# Designing a minibinder for a RelE/ParE toxin

The target is a type II toxin-antitoxin system RelE/ParE family toxin from an Acidobacteriota bacterium.

Target sequence: MKSLPQVAGTRSTTSGESWTVAVVRLSSHARESYLRLARADRRLWLRVDRALDRLTETPEIGKPLSGPLLHHRSHRVGPVRIVYRIESNGGLTVLVLDIAQRGHVYRRS

Starting binder sequence: MLSDEEFERIAERYFSIKKRALQNLKRAIRSNPDGEARREALKAYRRTIKLLENFGEDILDKPDDTEIFEIFARFLLGIQ

Folding the sequences together gives this model.
Amino acid sequence: MKSLPQVAGTRSTTSGESWTVAVVRLSSHARESYLRLARADRRLWLRVDRALDRLTETPEIGKPLSGPLLHHRSHRVGPVRIVYRIESNGGLTVLVLDIAQRGHVYRRS
Amino acid sequence: MLSDEEFERIAERYFSIKKRALQNLKRAIRSNPDGEARREALKAYRRTIKLLENFGEDILDKPDDTEIFEIFARFLLGIQ
């Protein structure tokens, strides 16, 4: 009998609350962008941070991407986009790969 | 007024606190998937998120307010 790891993650609600909460992780690049936002635009940083909270509860709010970014999603927060993917390995994980303005990817030190 | 370096440290701790709170919630869900402890853990997580959200608004409005910075530091020490 195969184990069923696909049952991890999303479950039907009982009493109207969601039982699934995803763990949000930032890649090294995304973490640098997150902290750079805190220096560059504190109000935008707070809005991005709130969007990450929404991803823990509703990971599928971002638009699915295609082509080279198949299985990735993009969620817009004002002038920036959060690029992430959803992984189901023993639990639901949102891996954030980038937080950048359109036309800007990431910055190296 | 908070320097950019001070605010960056606050942002780093902000994310770290939320990550720990989420890990605690995930642990509670796994340990007791349908019990009272799960519901209490969810409420505690949401309370933590709300407090951090309110604190973020406060530091944007009053960046040089020593009292707000001390409140945040006390909150972080409670995580230690």
């Amino acid at each position: 009998m195969k184990s069923l790891p696909q049952v991890a993650g999303t479950r039907s609600t009982t009493s109207g609350e969601s039982w699934t909460v995803a763990v949000v992780r930032l890649s090294s690049h995304a973490r640098e962008s997150y902290l750079r936002l805190a220096r560059a635009d504190r109000r935008l940083w707070l809005r991005v941070d709130r969007a990450l909270d929404r991803l823990t509860e509703t990971p599928e709010i971002g638009k699915p991407l295609s082509g080279p970014l198949l299985h990735h999603r993009s969620h817009r927060v004002g002038p920036v986009r959060i690029v992430y993917r959803i992984e189901s390995n023993g639990g639901l994980t949102v891996l954030v790969l980038d937080i950048a303005q359109r036309g800007h990817v990431y910055r190296r030190s | 007024m908070l320097s950019d370096e001070e605010f960056e440290r606050i942002a780093e701790r902000y994310f770290s606190i939320k990550k720990r709170a989420l890990q605690n919630l995930k642990r509670a869900i796994r340990s007791n998937p349908d019990g009272e402890a799960r519901r209490e853990a969810l409420k505690a997580y949401r309370r933590t998120i709300k407090l951090l959200e309110n604190f973020g608004e406060d530091i944007l409005d009053k960046p040089d307010d020593t009292e707000i910075f001390e409140i945040f530091a006390r909150f972080l020490l409670g995580i230690q």

All structures and outcomes here are computed predictions, untested by experiment.

## Helix 1, helix 2 and the N-terminus

Round 1 changes Ala11 to Ser in the binder's helix 1, which is predicted to be deleterious. Neither version can be placed reliably on the target, so contacts offer no explanation. The starting design remains the parent, the best design so far, on which each round builds.

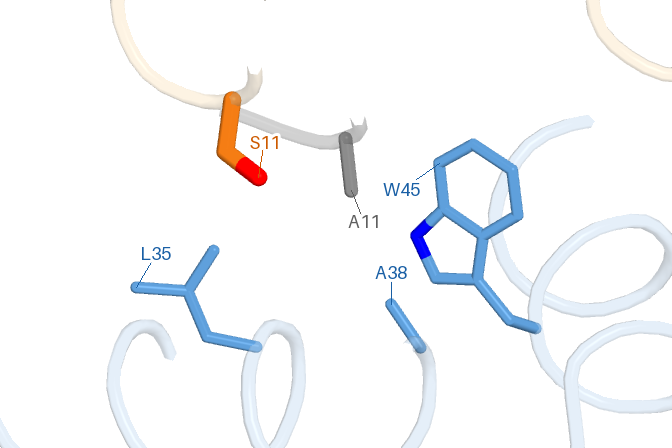
Ala11 to Ser, with the old side chain in gray, the new one in orange and target Leu35, Ala38 and Trp45 in blue. Here and below, any dashes link polar atoms that lie close in one sampled model; some don't hold up in repeat predictions, and the text doesn't count them.

Round 2 combines Ala11 to Glu with Arg46 to Leu in helix 2, and is inferior by the score. Both mutations make the binder more negative, but there is still no trustworthy complex in which to interpret them.

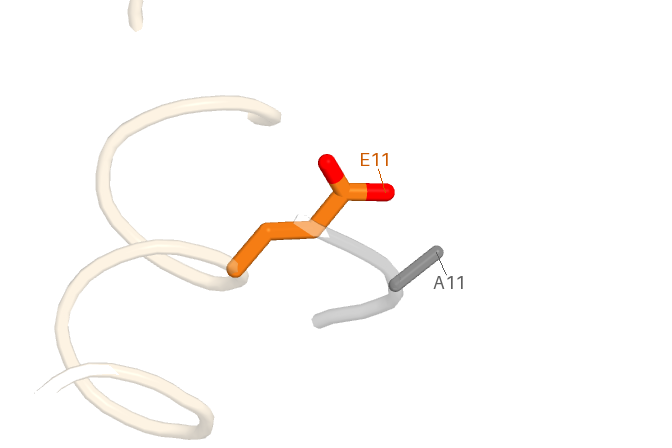
Ala11 to Glu, with the old binder laid onto the new pose and no target residue near enough to draw.

In round 3, Leu2 to Met and Glu57 to Gln make the modelled interaction much stronger. The binder now takes up a defined position. Met2, in its N-terminal loop, makes a backbone hydrogen bond to target Arg42, while Gln57 in helix 2 hydrogen bonds to target Arg50. A neutral amide is a reasonable partner for arginine, but neither mutation can be credited alone. Both are carried forward.

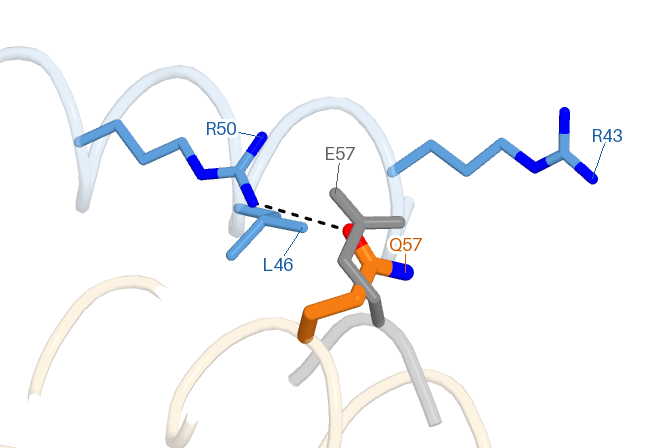
Glu57 to Gln beside target Arg43, Leu46 and Arg50.

Round 4, Glu8 to Lys with Leu42 to Thr, is predicted to be neutral and is not kept. In helix 1, Lys8 still lies against target Leu35 and Arg39, but the salt bridge to that arginine becomes a meeting of like charges. In helix 2, Thr42 rests on target Trp19, whereas leucine only grazes target Val21. A loss and a gain may be cancelling.

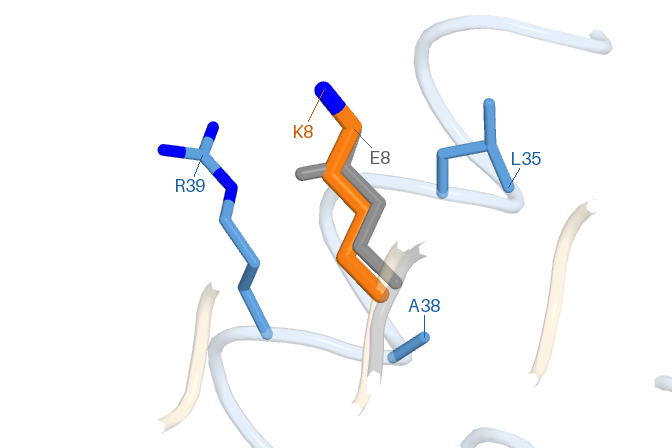
Glu8 to Lys with target Leu35, Ala38 and Arg39.

## Helices 2 and 3

Round 5 tries Leu52 to Met and Gln57 to Phe, and the modelled interaction gets far weaker. The binder no longer docks convincingly. Phenylalanine cannot reproduce the hydrogen bond from Gln57 to target Arg50, a plausible cause, although Leu52, with no lasting target contact, could matter to the binder's own fold.

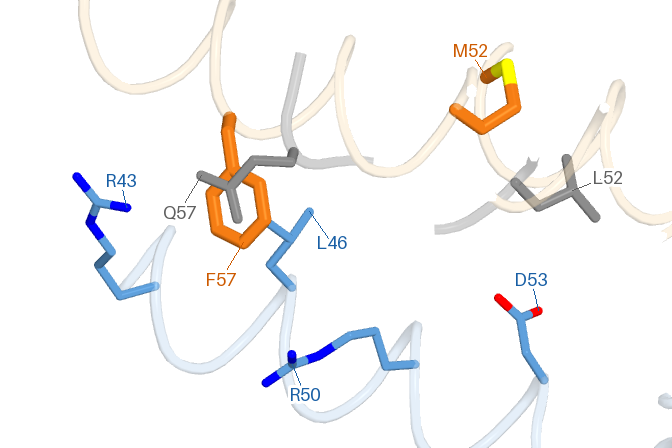
Gln57 to Phe and Leu52 to Met, with target Arg43, Leu46, Arg50 and Asp53.

Arg74 to Glu, in round 6, is expected to hurt badly. Neither side chain at this helix 3 position keeps contact with the target, yet the binder shifts. The charge reversal may act indirectly, since local contacts do not explain it.

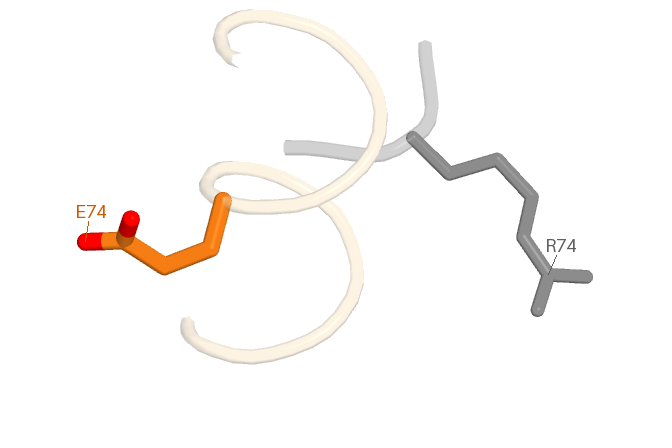
Arg74 to Glu, with the old binder laid onto the new pose and no target residue within drawing range.

## Along helix 1

Round 7 changes Phe15 to Trp and comes out level with the parent, which stays. The larger ring keeps the packing against target Leu26 and Tyr34 and also reaches Val24. Elsewhere, binder Tyr45 meets target Thr56, and binder Arg46 forms a salt bridge with target Glu57. The patch seems to accept either aromatic ring, with no net reward for the extra contacts.

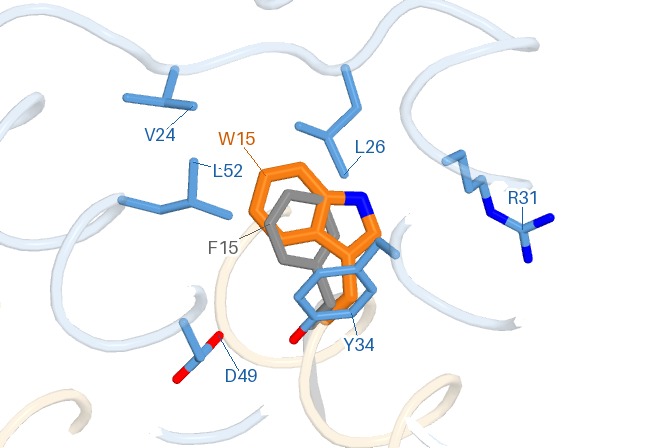
Phe15 to Trp among target residues including Val24, Leu26 and Tyr34.

Leu22 to Met and Arg30 to His, together in round 8, are predicted to be deleterious. Light touches become fuller contacts: Met22 settles against target Val23 and Thr56, and His30 sits on target Gly90 and hydrogen bonds to its backbone. The bridge from binder Arg46 to target Glu57 appears again. These apparent gains leave the decline unexplained.

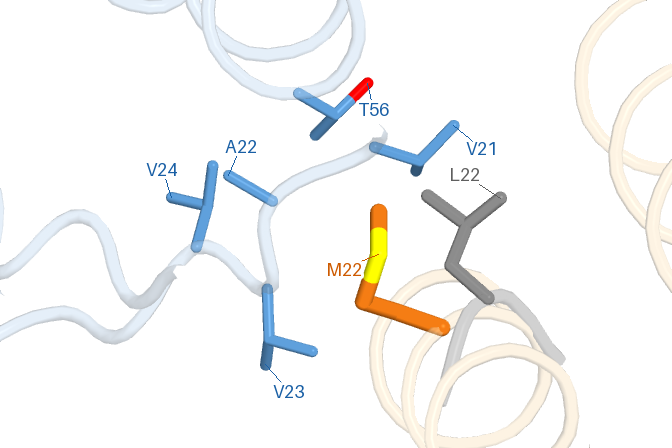
Leu22 to Met near target Val21, Ala22, Val23, Val24 and Thr56.

Round 9 pairs Tyr14 to His with Lys18 to Leu, and is far inferior by the score. In the parent, Tyr14 lies against target Trp45 and Asp49 and hydrogen bonds to the latter, while Lys18 forms salt bridges with target Asp49 and Asp53. The variant has no dependable placement. Leucine offers those acids no charge and histidine has less reach than tyrosine, so either mutation could be responsible.

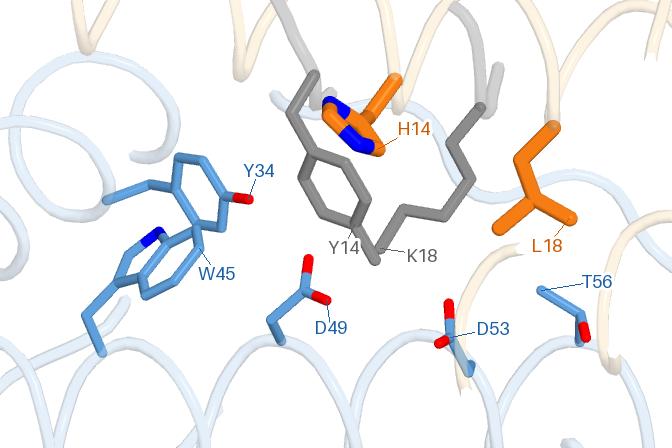
Tyr14 to His and Lys18 to Leu, with the variant laid onto the parent's pose near target Trp45, Asp49 and Asp53.

## Around the target's strands and loops

With Arg39 to Asp in the binder's helix 2, round 10 makes the modelled interaction stronger. Neither residue holds a steady contact with the target, but binder Lys26 gains a hydrogen bond to target Thr93, and binder Arg30 comes to rest on target Gly91. The benefit looks indirect, perhaps through overall charge or a small adjustment of the helices. Asp39 joins Met2 and Gln57 in the parent.

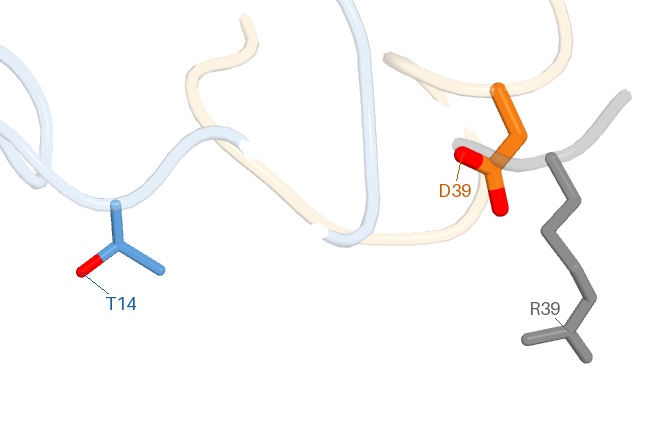
Binder Arg39 to Asp, shown with target Thr14.

Round 11 introduces Gln23 to Glu and Lys26 to Gln, a pair expected to hurt considerably. Glu23 gains a salt bridge to target Arg25, and Gln26 trades the bond to target Thr93 for bonds to the backbone of target Val21 and Leu92. Further along helix 1, however, Glu5 and Glu12 lose packing and Tyr14 loses its hydrogen bond to target Asp49. Gains at one end of the helix may come at the other's expense.

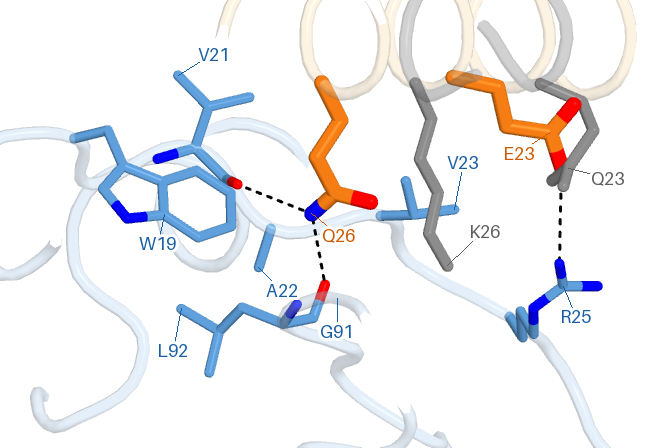
Lys26 to Gln and Gln23 to Glu, with target residues including Val21, Val23, Arg25 and Leu92.

## The target's arginine patch and a binder loop

In round 12, Glu8 to Gln and Leu60 to Lys leave the modelled interaction much weaker. Gln8 gives up the salt bridge to target Arg39. Leu60 fits against target Arg42 and Leu46, whereas lysine puts a positive charge beside target Arg43. The binder moves, and its residues 2 to 4 lose their bonds to Arg42. Both mutations plausibly worsen the charge match with this basic surface.

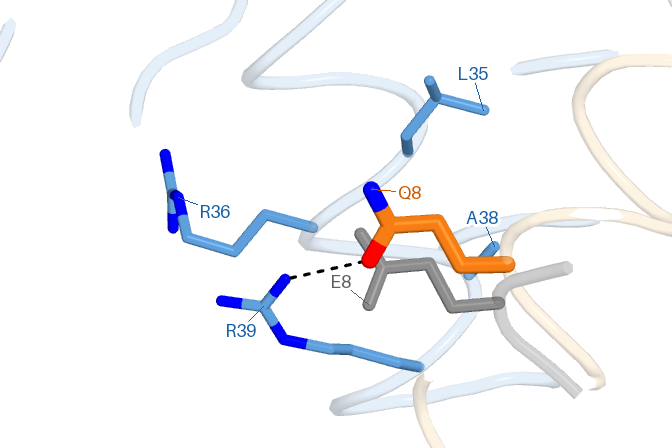
Glu8 to Gln beside target Leu35, Arg36, Ala38 and Arg39.

Asn32 to Ala is predicted to be neutral in round 13, and the parent is retained. This position, in the loop after the binder's helix 1, has no persistent target contact in either form. Binder Ile59 loses its packing against target Trp45 at no evident cost.

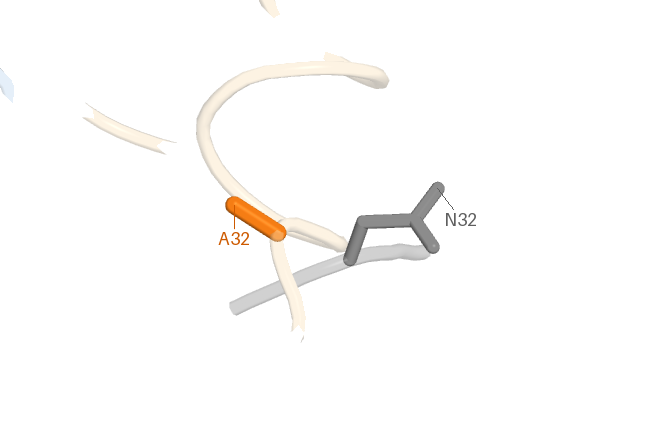
Asn32 to Ala, with no target residue close enough to show.

## The binding face of helices 1 and 2

Round 14 combines Phe15 to Trp with Glu53 to Gln, leaving the modelled interaction essentially unchanged. Trp15 covers target Leu26 and Tyr34 as phenylalanine does. Gln53 keeps a backbone hydrogen bond to target Arg50 and adds a hydrogen bond to target Asp53. Binder Leu22 and Arg46 gain contacts while Ile29 and Arg30 lose some, perhaps an even trade. Neither mutation is kept.

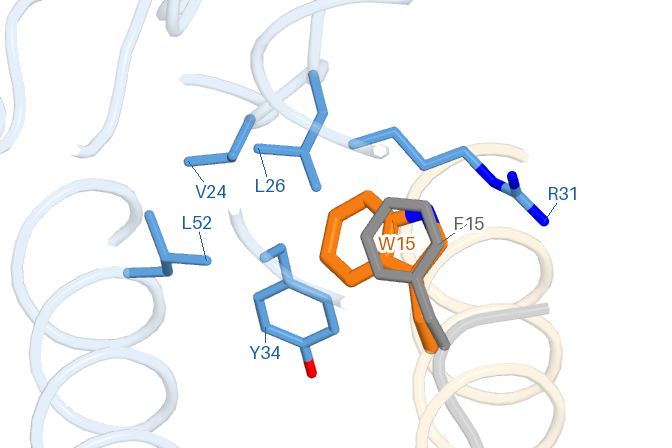
Phe15 to Trp with target Val24, Leu26, Arg31, Tyr34 and Leu52.

Round 15 puts Glu36 to Arg alongside Glu53 to Gln and is predicted to be strongly deleterious. Position 36 has no stable target partner before or after, and Gln53 again bonds to target Asp53. In helix 1, Glu5 and Glu12 lose packing against target Arg39 and Arg31, and Tyr14 loses its bond to target Asp49. Those distant losses may outweigh the local gain.

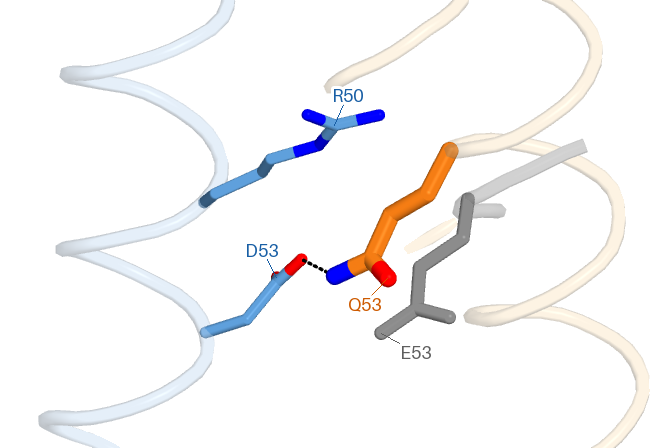
Glu53 to Gln facing target Arg50 and Asp53.

Phe15 to Trp with Arg27 to Ala, in round 16, is inferior by the score. Trp15 adds target Val24 and Arg25 to its neighbours, and neither residue at position 27 engages the target steadily. However, binder Lys26 and Arg30 lose their hydrogen bonds to target Thr93 and Gly90, and binder Ile29 leaves target Val21. Since tryptophan alone is neutral in an earlier parent, suspicion falls on Ala27 or the combination.

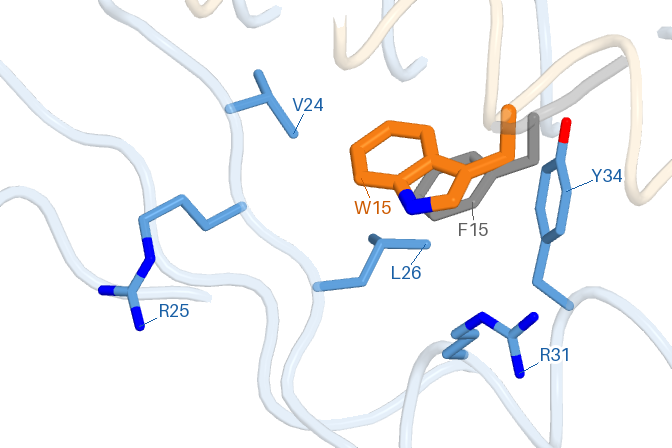
Phe15 to Trp beside target Val24, Arg25, Leu26, Arg31 and Tyr34.

Round 17 makes Lys26 to Asp and Arg46 to Lys, and the modelled interaction weakens sharply. Lys46 preserves the contact with target Trp19. Asp26 still touches target Val23 but lacks the hydrogen bond to target Thr93, and binder Glu12, Ile29 and Arg30 lose packing. Together with round 11, this suggests that a long, positive side chain suits position 26, though neither round isolates it.

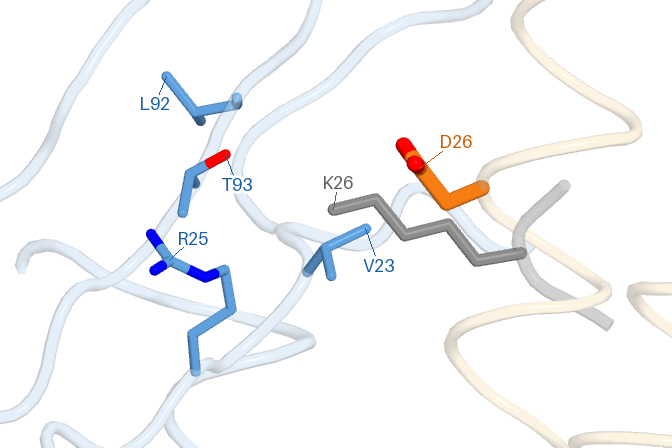
Lys26 to Asp near target Val23, Arg25, Leu92 and Thr93.

Round 18 tests Glu53 to Gln alone, and it is expected to hurt greatly. The hydrogen bond to target Asp53 forms, as does the bridge from binder Arg46 to target Glu57, while binder Arg30 and Ile59 lose packing against target Gly91 and Trp45. These modest changes hardly explain so large a drop. The mutation could account for round 15, yet it is tolerated alongside Trp15 in round 14, so its effect appears to depend on context.

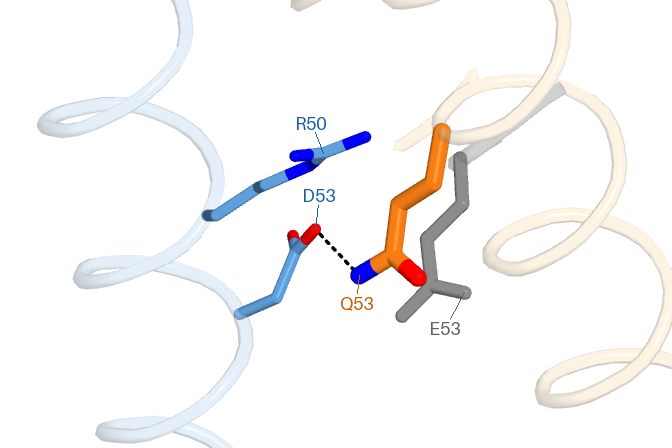
Glu53 to Gln with target Arg50 and Asp53.

## What this target wants

The best design is the one from round 10, carrying Leu2 to Met, Arg39 to Asp and Glu57 to Gln. It is far superior to the start by the score, and its interface is confidently predicted.

Final binder sequence: MMSDEEFERIAERYFSIKKRALQNLKRAIRSNPDGEARDEALKAYRRTIKLLENFGQDILDKPDDTEIFEIFARFLLGIQ

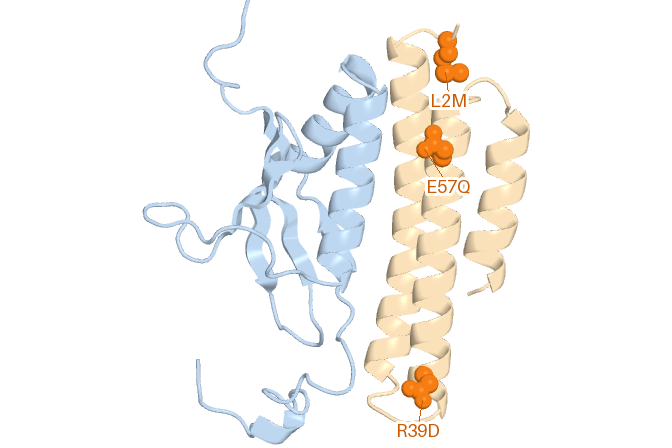
The final complex, with the target in pale blue, the binder in pale orange and the side chains that differ from the start as orange spheres.

The predictions favor a binder whose helix 1 follows the target's changing charge. Acidic Asp4, Glu5, Glu8 and Glu12 pair with target Arg42, Arg39 and Arg31, and the backbone of Met2 and Ser3 also holds Arg42. Further on, target Asp49 and Asp53 call for a hydrogen bond donor and a positive charge, supplied by Tyr14 and Lys18. Long, basic Lys26 and Arg30 reach target Thr93 and the Gly90 loop.

Hydrophobic side chains fill in around these pairs. Binder Phe7, Ala11, Tyr14 and Ile59 gather around target Trp45, and an aromatic at position 15 covers target Leu26 and Tyr34. Binder Ile29, Leu42 and Tyr45 meet target Val21, while binder Leu60 lies on target Arg42 and Leu46. In helix 2, the predictions also favor polar Gln57 opposite target Arg50, Glu at position 53 and Asp at position 39.

The models disfavor variants that add positive charge near the target's arginine patch, replace Tyr14 and Lys18, remove Lys26 or put an aromatic at position 57, although all of that evidence comes from paired mutations. They also favor keeping binder Arg74 despite its lack of a steady target contact, and they repeatedly give no net reward for simply adding contacts.